Engineer: What surface does the binder cover on this target, a putative steroid delta-isomerase from an unclassified Nitrospira?

Analyst: The site consists of two helical stretches and the loops beside them. All structures and binding effects here are computed, and would need confirming by experiment.

Engineer: The target sequence is MTSENVPAVVARYFSAIGEMDPDAWAACFAEQGTSYEPGSPTPLQGHAALRQFLAGVLGAFEKITMTQDHVFLSGNRVAVKFTGRGTGKNGRAVVFEGIDVFEINQEGKIQTMWGYWNPAAMMAQLQG

The starting minibinder, 63 residues long, is DIEELIEFLKSMDKGGLKFIAQMFGFNDEEYELLLKIKDGDYSEDDDDEIKEIKKKMKEKRKQ

Structure prediction before any mutation:
């Protein structure tokens, strides 16, 4: 449980994943926003890179749902412990957890995100 | 056992295969194998490499 208001853009970030909408997800970031993802060897910078990354993640899923289990806010920083639940196009179920940490700019967009999760473990569940 | 992996890889779009290659640290040859599998261009000659890819993916699952 959190006692603080969650920035709308953070809620949208997670709902866009559940809608399987990489364009809407990328739009949550500032135009030059940066995401540090464990599945990418370099930071994702700008909407094109962000869109491509999420499209790659979603490429194996038929359906995915994201839950914000715990949200912590301090100034312009937000930390979210999440659970993702999905069904692969091959019918396999997956459950994964992680933490995303956000820096929100004065326009209410994500300037920087740091992801803490294991994409290889997630994909291995889909593989069988 | 490799047939489940093959079916999974064939279900992915090209962006998803690129993501898999990045996640598991696949080299250029391994990435080209993923593309061959997606396009249906693989053969029995590829079975040993496919088994190696499966092993790499299973090792990462336990981390």
């Amino acid at each position: 449980m959190t006692s603080e208001n969650v920035p709308a853009v953070v809620a949208r970030y997670f709902s866009a994943i559940g809608e399987m909408d990489p364009d809407a997800w990328a739009a949550c970031f500032a135009e030059q926003g940066t995401s540090y993802e464990p599945g990418s060897p370099t930071p994702l910078q700008g909407h094109a890179a962000l869109r491509q990354f999420l499209a790659g993640v979603l490429g194996a899923f038929e359906k995915i749902t994201m839950t914000q289990d715990h949200v912590f806010l301090s100034g312009n920083r937000v930390a979210v412990k999440f659970t993702g639940r999905g069904t692969g196009k091959n019918g396999r179920a997956v459950v994964f957890e992680g933490i995303d940490v956000f820096e929100i700019n004065q326009e209410g967009k994500i300037q920087t995100m740091w992801g803490y999760w294991n994409p290889a473990a997630m994909m291995a569940q889909l593989q069988g | 056992d490799i047939e489940e992996l093959i079916e999974f890889l064939k279900s992915m779009d090209k962006g998803g295969l690129k993501f898999i290659a990045q996640m598991f640290g696949f080299n250029d040859e391994e990435y080209e194998l993923l593309l061959k599998i997606k396009d249906g261009d693989y053969s029995e000659d590829d079975d040993d490499e496919i088994k190696e890819i499966k092993k790499k993916m299973k090792e990462k699952r336990k981390q």

Each trial edits the binder and is compared with the parent, the best design so far. What happens with phenylalanine in place of loop residue Met12?

Analyst: The starting binder cannot be placed reliably on the target, so none of its residues has known contacts. Predicted binding is reduced, and the placement stays uncertain.

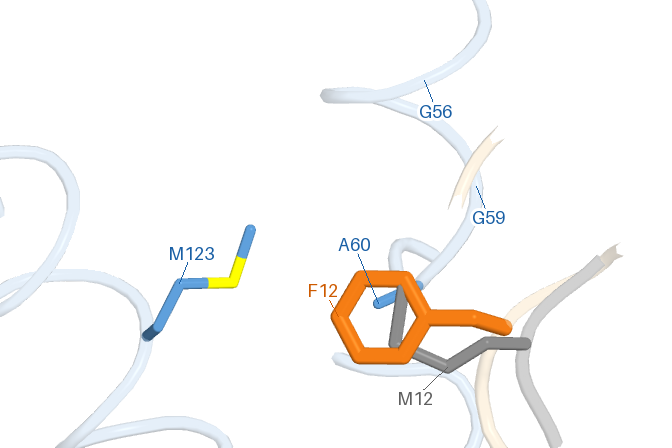
Phenylalanine in place of Met12 near target Gly59, Ala60 and Met123, with the old side chain gray, the new one orange and target residues blue. In every panel, a dashed line is a polar contact in that particular model; the description keeps to bonds found in a majority of the models.

Engineer: What about isoleucine in place of Met12, leucine in place of Phe24 in helix 2, and valine in place of Lys60 in helix 4?

Analyst: Together they are expected to hurt. Without a dependable pose, no single edit can be blamed.

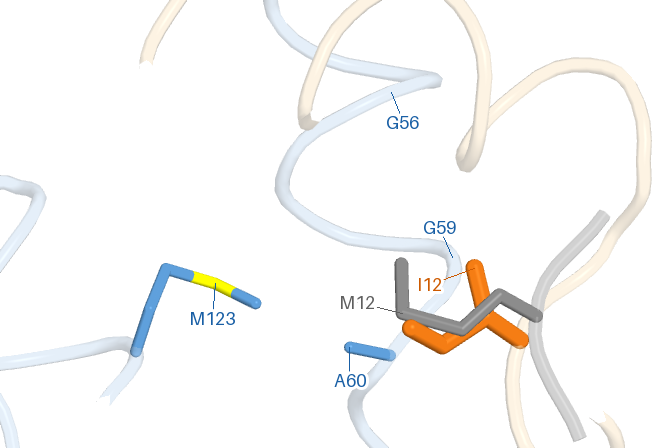
Isoleucine in place of Met12, with target Gly59, Ala60 and Met123.

Engineer: And glutamate in place of loop residue Asp13, with methionine in place of Phe24?

Analyst: The pair is computed to be unfavorable. It keeps the acid and removes an aromatic ring, but no reliable contacts explain the loss.

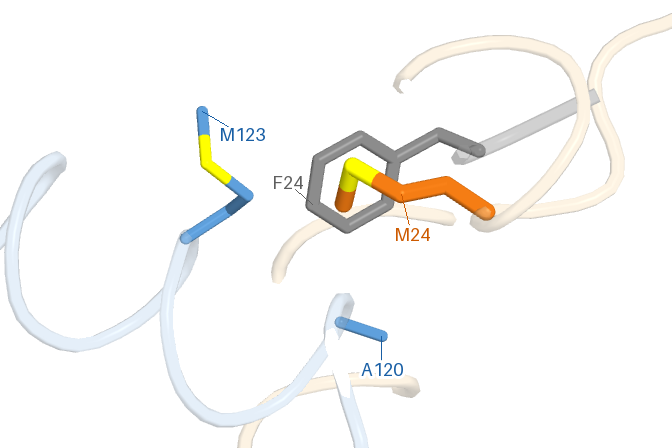
Methionine in place of Phe24, with target Ala120 and Met123.

Engineer: How does valine fare in place of Phe8, in helix 1?

Analyst: It is predicted to be damaging. Valine is smaller and suits helices less well, though the unsettled pose leaves that a guess.

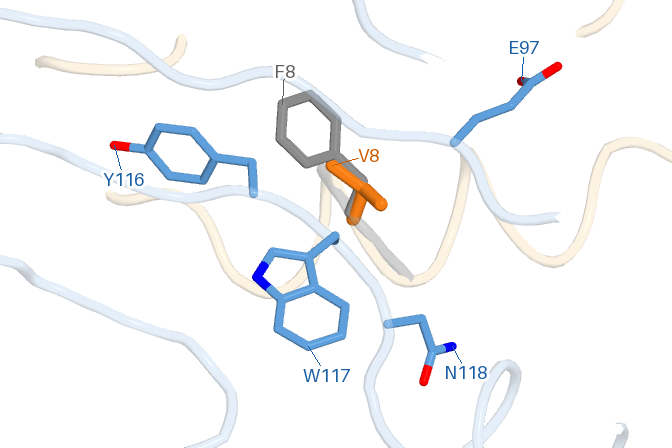
Valine in place of Phe8 near target Tyr116, Trp117 and Asn118, with the old binder laid onto the new pose.

Engineer: Suppose helix 2 takes alanine in place of both Gly15 and Gly16, and tryptophan in place of Phe24.

Analyst: Predicted binding is about unchanged. Alanine usually steadies a helix, yet no clear interface emerges, and the parent stays.

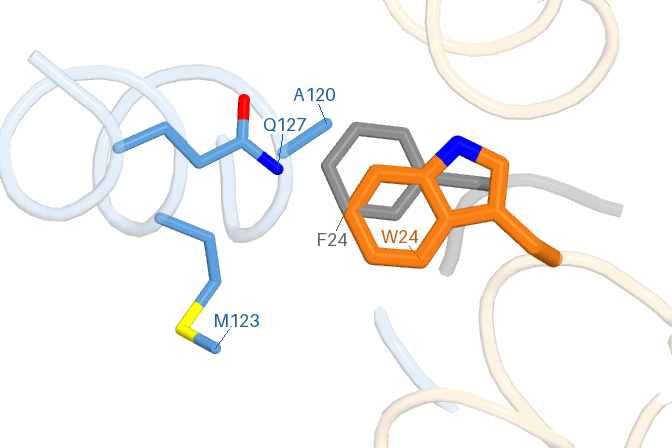
Tryptophan in place of Phe24, with target Ala120, Met123 and Gln127.

Engineer: In helix 4, what of tyrosine in place of Met57 and threonine in place of Lys58?

Analyst: They are predicted to destabilize the complex. The pose is too doubtful to say why.

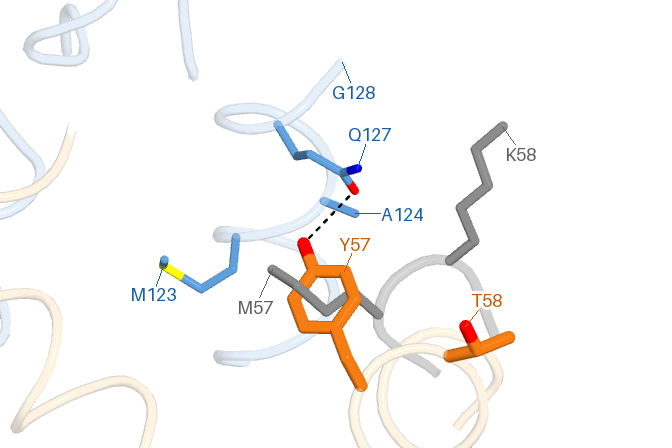
Tyrosine in place of Met57 and threonine in place of Lys58, with target Ala124, Gln127 and Gly128.

Engineer: Take leucine in place of Lys18 and asparagine in place of Phe19, in helix 2, plus leucine in place of Arg61, in helix 4.

Analyst: That set is expected to hurt. It removes positive charges and an aromatic ring at once, and the binder's position remains unresolved.

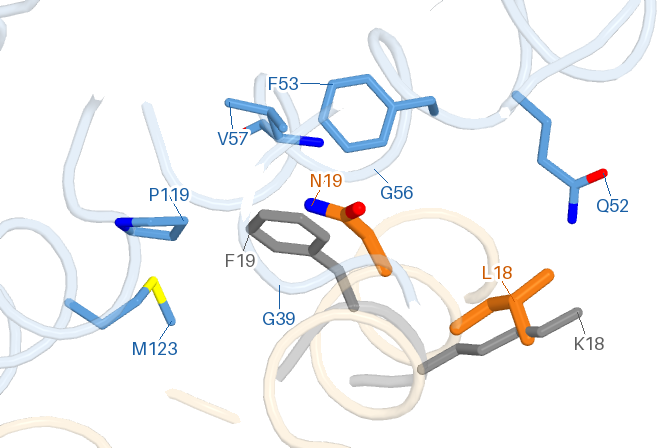
Asparagine in place of Phe19 and leucine in place of Lys18, with target Gln52, Phe53 and Val57.

Engineer: What about serine in place of Glu4 and glutamate in place of Leu5, in helix 1, with glutamine in place of Lys58?

Analyst: These are predicted to be tolerated, with no real gain or settled pose. None is carried forward.

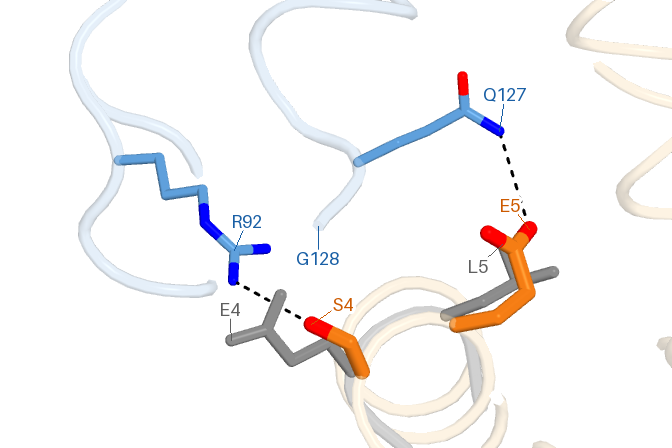
Serine in place of Glu4 and glutamate in place of Leu5, with target Arg92, Gln127 and Gly128.

Engineer: And threonine in place of Asp13?

Analyst: Removing this charge leaves predicted binding essentially unchanged and the placement uncertain. The starting design is still the parent.

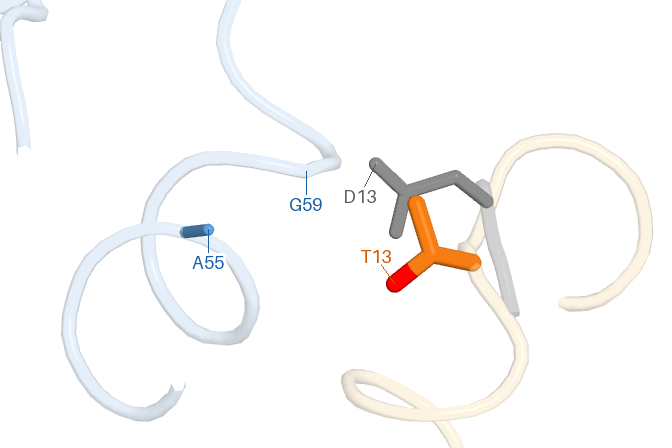
Threonine in place of Asp13, with target Ala55 and Gly59.

Engineer: What does aspartate do in place of Gly15?

Analyst: Predicted binding is improved, and this becomes the parent. The binder now has a credible pose, with Asp15 against the target's Ala55. Aspartate often stabilizes the start of a helix, which might explain a gain not seen in the trial containing alanine here.

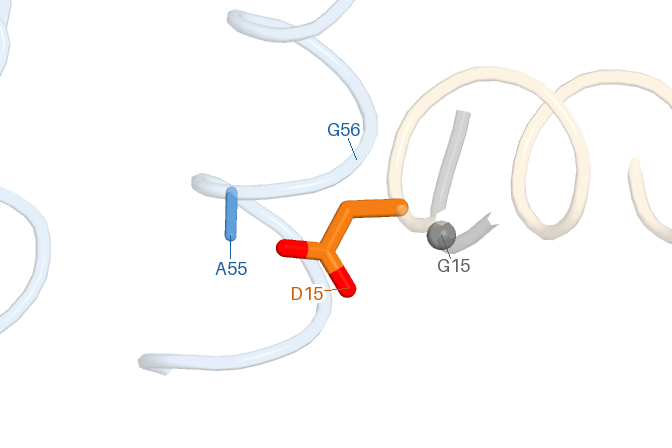
Aspartate in place of Gly15, with target Ala55 and Gly56.

Engineer: Then consider arginine in place of Phe8 and asparagine in place of Lys18. What do the old residues touch?

Analyst: Phe8 rests on the target's Leu126 and Gln127, while Lys18 only grazes its Gln52. Predicted binding is greatly reduced, and the pose becomes unreliable again. Replacing a hydrophobic contact with a charge is a likely cause, consistent with valine's result, but the edit at 18 may contribute.

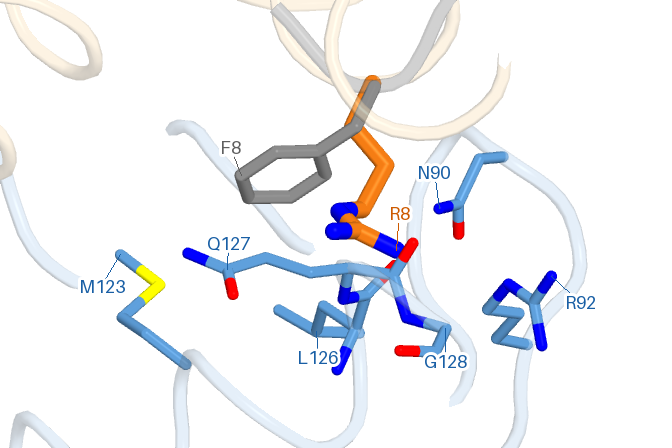
Arginine in place of Phe8 near target Met123, Leu126 and Gln127, with the variant laid onto the earlier pose.

Engineer: What about isoleucine in place of Ser11, asparagine in place of Gln22, and glutamate in place of Arg61?

Analyst: Ser11, in helix 1, meets the target's Lys89, and Arg61 its Ala124. Gln22, in helix 2, has no lasting partner. The combination is computed to be favorable and is kept.

Ile11 spans the target's Lys89 and Asn90, and Asn22 brushes its Gly39 and Pro41. Glu61 keeps the Ala124 contact and adds a backbone hydrogen bond with target Asn118. Binder Phe8 gains target Met123, while binder Asp13 loses a salt bridge to Lys89 and binder Met57 leaves Gln127. Broader packing may outweigh those losses, but no edit can take sole credit.

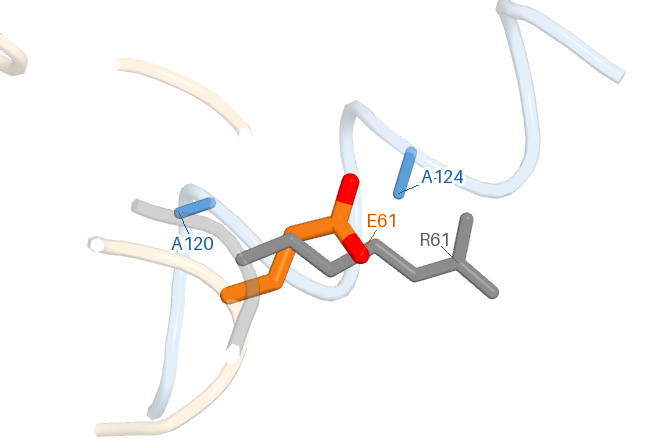
Glutamate in place of Arg61, with target Ala120 and Ala124.

Engineer: How about leucine in place of Ile20, in helix 2?

Analyst: Ile20 lies against the target's Met123. The swap is predicted to be tolerated but is not adopted. Leucine makes the same contact, so either hydrophobic shape seems to serve.

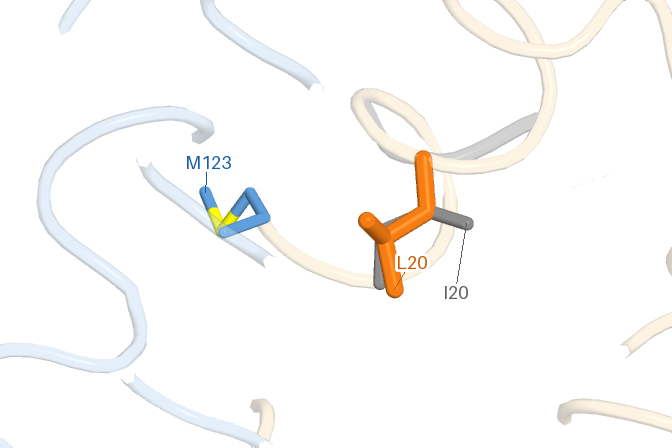
Leucine in place of Ile20, with target Met123.

Engineer: Further along that helix, what of valine in place of Met23?

Analyst: Met23 touches the target's Gly39, Pro119, Ala120 and Met123. The edit is predicted to stabilize the complex and joins the parent. Valine keeps all but Met123, which binder Phe24 picks up. A compact side chain probably fits these small residues better and leaves room for the neighboring ring.

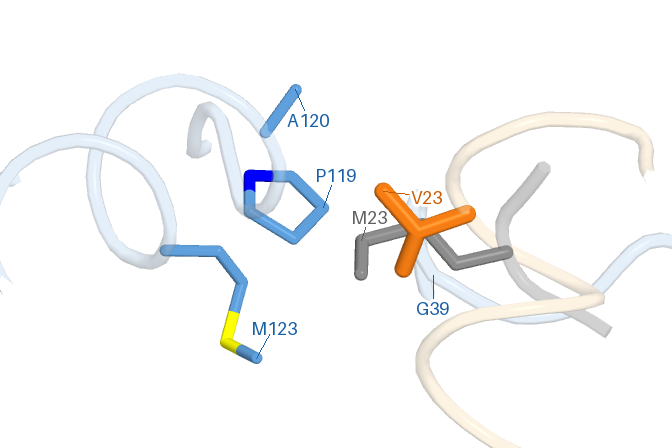
Valine in place of Met23, with target Gly39, Pro119, Ala120 and Met123.

Engineer: What does threonine in place of Asp13 do in this parent?

Analyst: Asp13 now only skims the target's Gly59. The edit is expected to help, and it is kept. Thr13 settles against Gly59, although binder Glu4 loses a salt bridge to target Arg92 and binder Phe24 lets go of Met123. The same edit was neutral earlier, so its benefit may depend on a loop already held near the target.

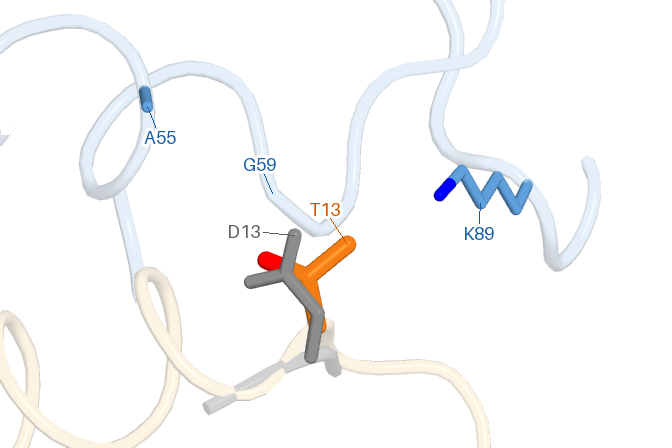
Threonine in place of Asp13, with target Ala55, Gly59 and Lys89.

Engineer: And phenylalanine in place of Met12, in this setting?

Analyst: Met12 covers the target's Gly59 and Ala60. The edit is computed to be unfavorable again and is dropped. The ring touches Ala60 and Met123 instead, and its binder neighbors shift. Ile11 trades target Lys89 for Ala60, Thr13 leaves Gly59, and Asp15 moves from Ala55 to a hydrogen bond with Gln52. Flexible, unbranched methionine may suit this flat patch best, which also fits the trial containing isoleucine.

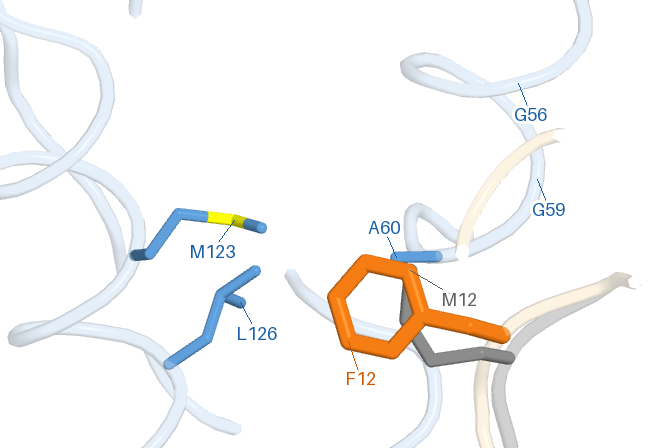
Phenylalanine in place of Met12, with target Gly59, Ala60, Met123 and Leu126.

Engineer: What happens with alanine in place of Glu61?

Analyst: Glu61 leans on the target's Ala124. Predicted binding is roughly unchanged, so glutamate stays. Alanine lightly touches target Asn118, Ala120, Ala121 and Ala124. In the binder, Glu4 regains Arg92, Phe8 reaches Ala60 and Phe24 regains Met123, while Thr13 loses Gly59. The acid seems dispensable here.

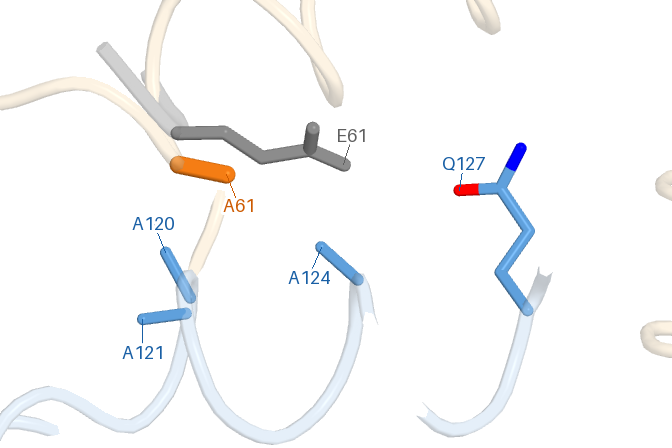
Alanine in place of Glu61, with target Ala120, Ala121, Ala124 and Gln127.

Engineer: And tyrosine in place of Phe24, with glutamate in place of Asp28?

Analyst: Phe24 sits on the target's Ala120, while Asp28, in helix 3, has no regular contact. The pair is predicted to be advantageous and is kept. Tyr24 lies on target Met123 and hydrogen-bonds to its Gln127, while Glu28 still has no steady partner. Binder Glu61 gains Ala120, as binder Phe19 loses Pro119 and Val23 loses Gly39. A ring with a hydroxyl tip plausibly explains the gain, since trials with leucine, methionine or tryptophan here brought none, but the edit is never tested alone.

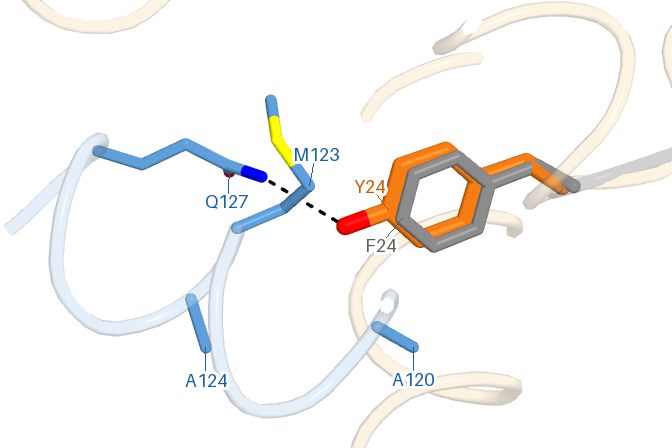
Tyrosine in place of Phe24, with target Ala120, Met123, Ala124 and Gln127.

Engineer: Which design is best overall?

Analyst: That one, with predicted binding greatly improved over the start and a confidently modelled interface. It carries Ile11, Thr13, Asp15, Asn22, Val23, Tyr24, Glu28 and Glu61, and reads DIEELIEFLKIMTKDGLKFIANVYGFNEEEYELLLKIKDGDYSEDDDDEIKEIKKKMKEKEKQ

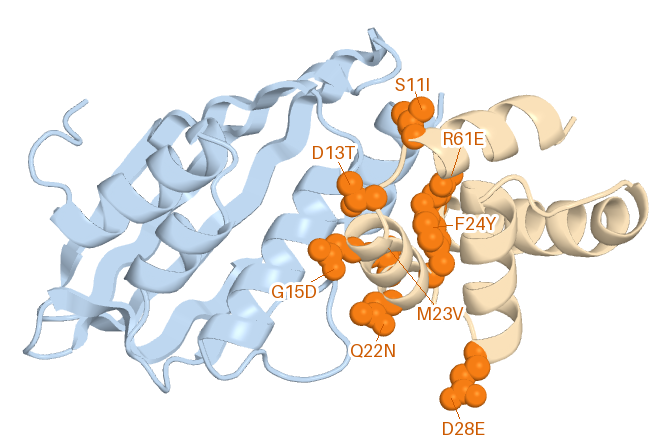
The final complex, with the target pale blue, the binder pale orange and side chains that differ from the start as orange spheres.

Engineer: So what does this target want from a binder?

Analyst: The predictions favor a hydrophobic cluster around the target's Met123, formed by binder Phe8, Phe19, Tyr24 and either isoleucine or leucine at 20. Phe8 also covers target Ala60, Leu126 and Gln127, while Phe19 covers Phe53, Gly56 and Val57. Against the target's small residues, they favor flexible Met12 and uncharged Thr13 near Gly59, Asp15 beside Ala55, and compact Val23 on Pro119 and Ala120.

At the rim, binder Ile11 meets target Lys89 and Asn90, and Asn22 meets Pro41. Binder Tyr24 and Glu61 hydrogen-bond to target Gln127, though alanine at 61 does about as well in the parent where it is tried. The predictions argue against phenylalanine at 12 and valine at 8 and, less firmly because other edits came along, against arginine at 8 or losing the rings at 19 and 24.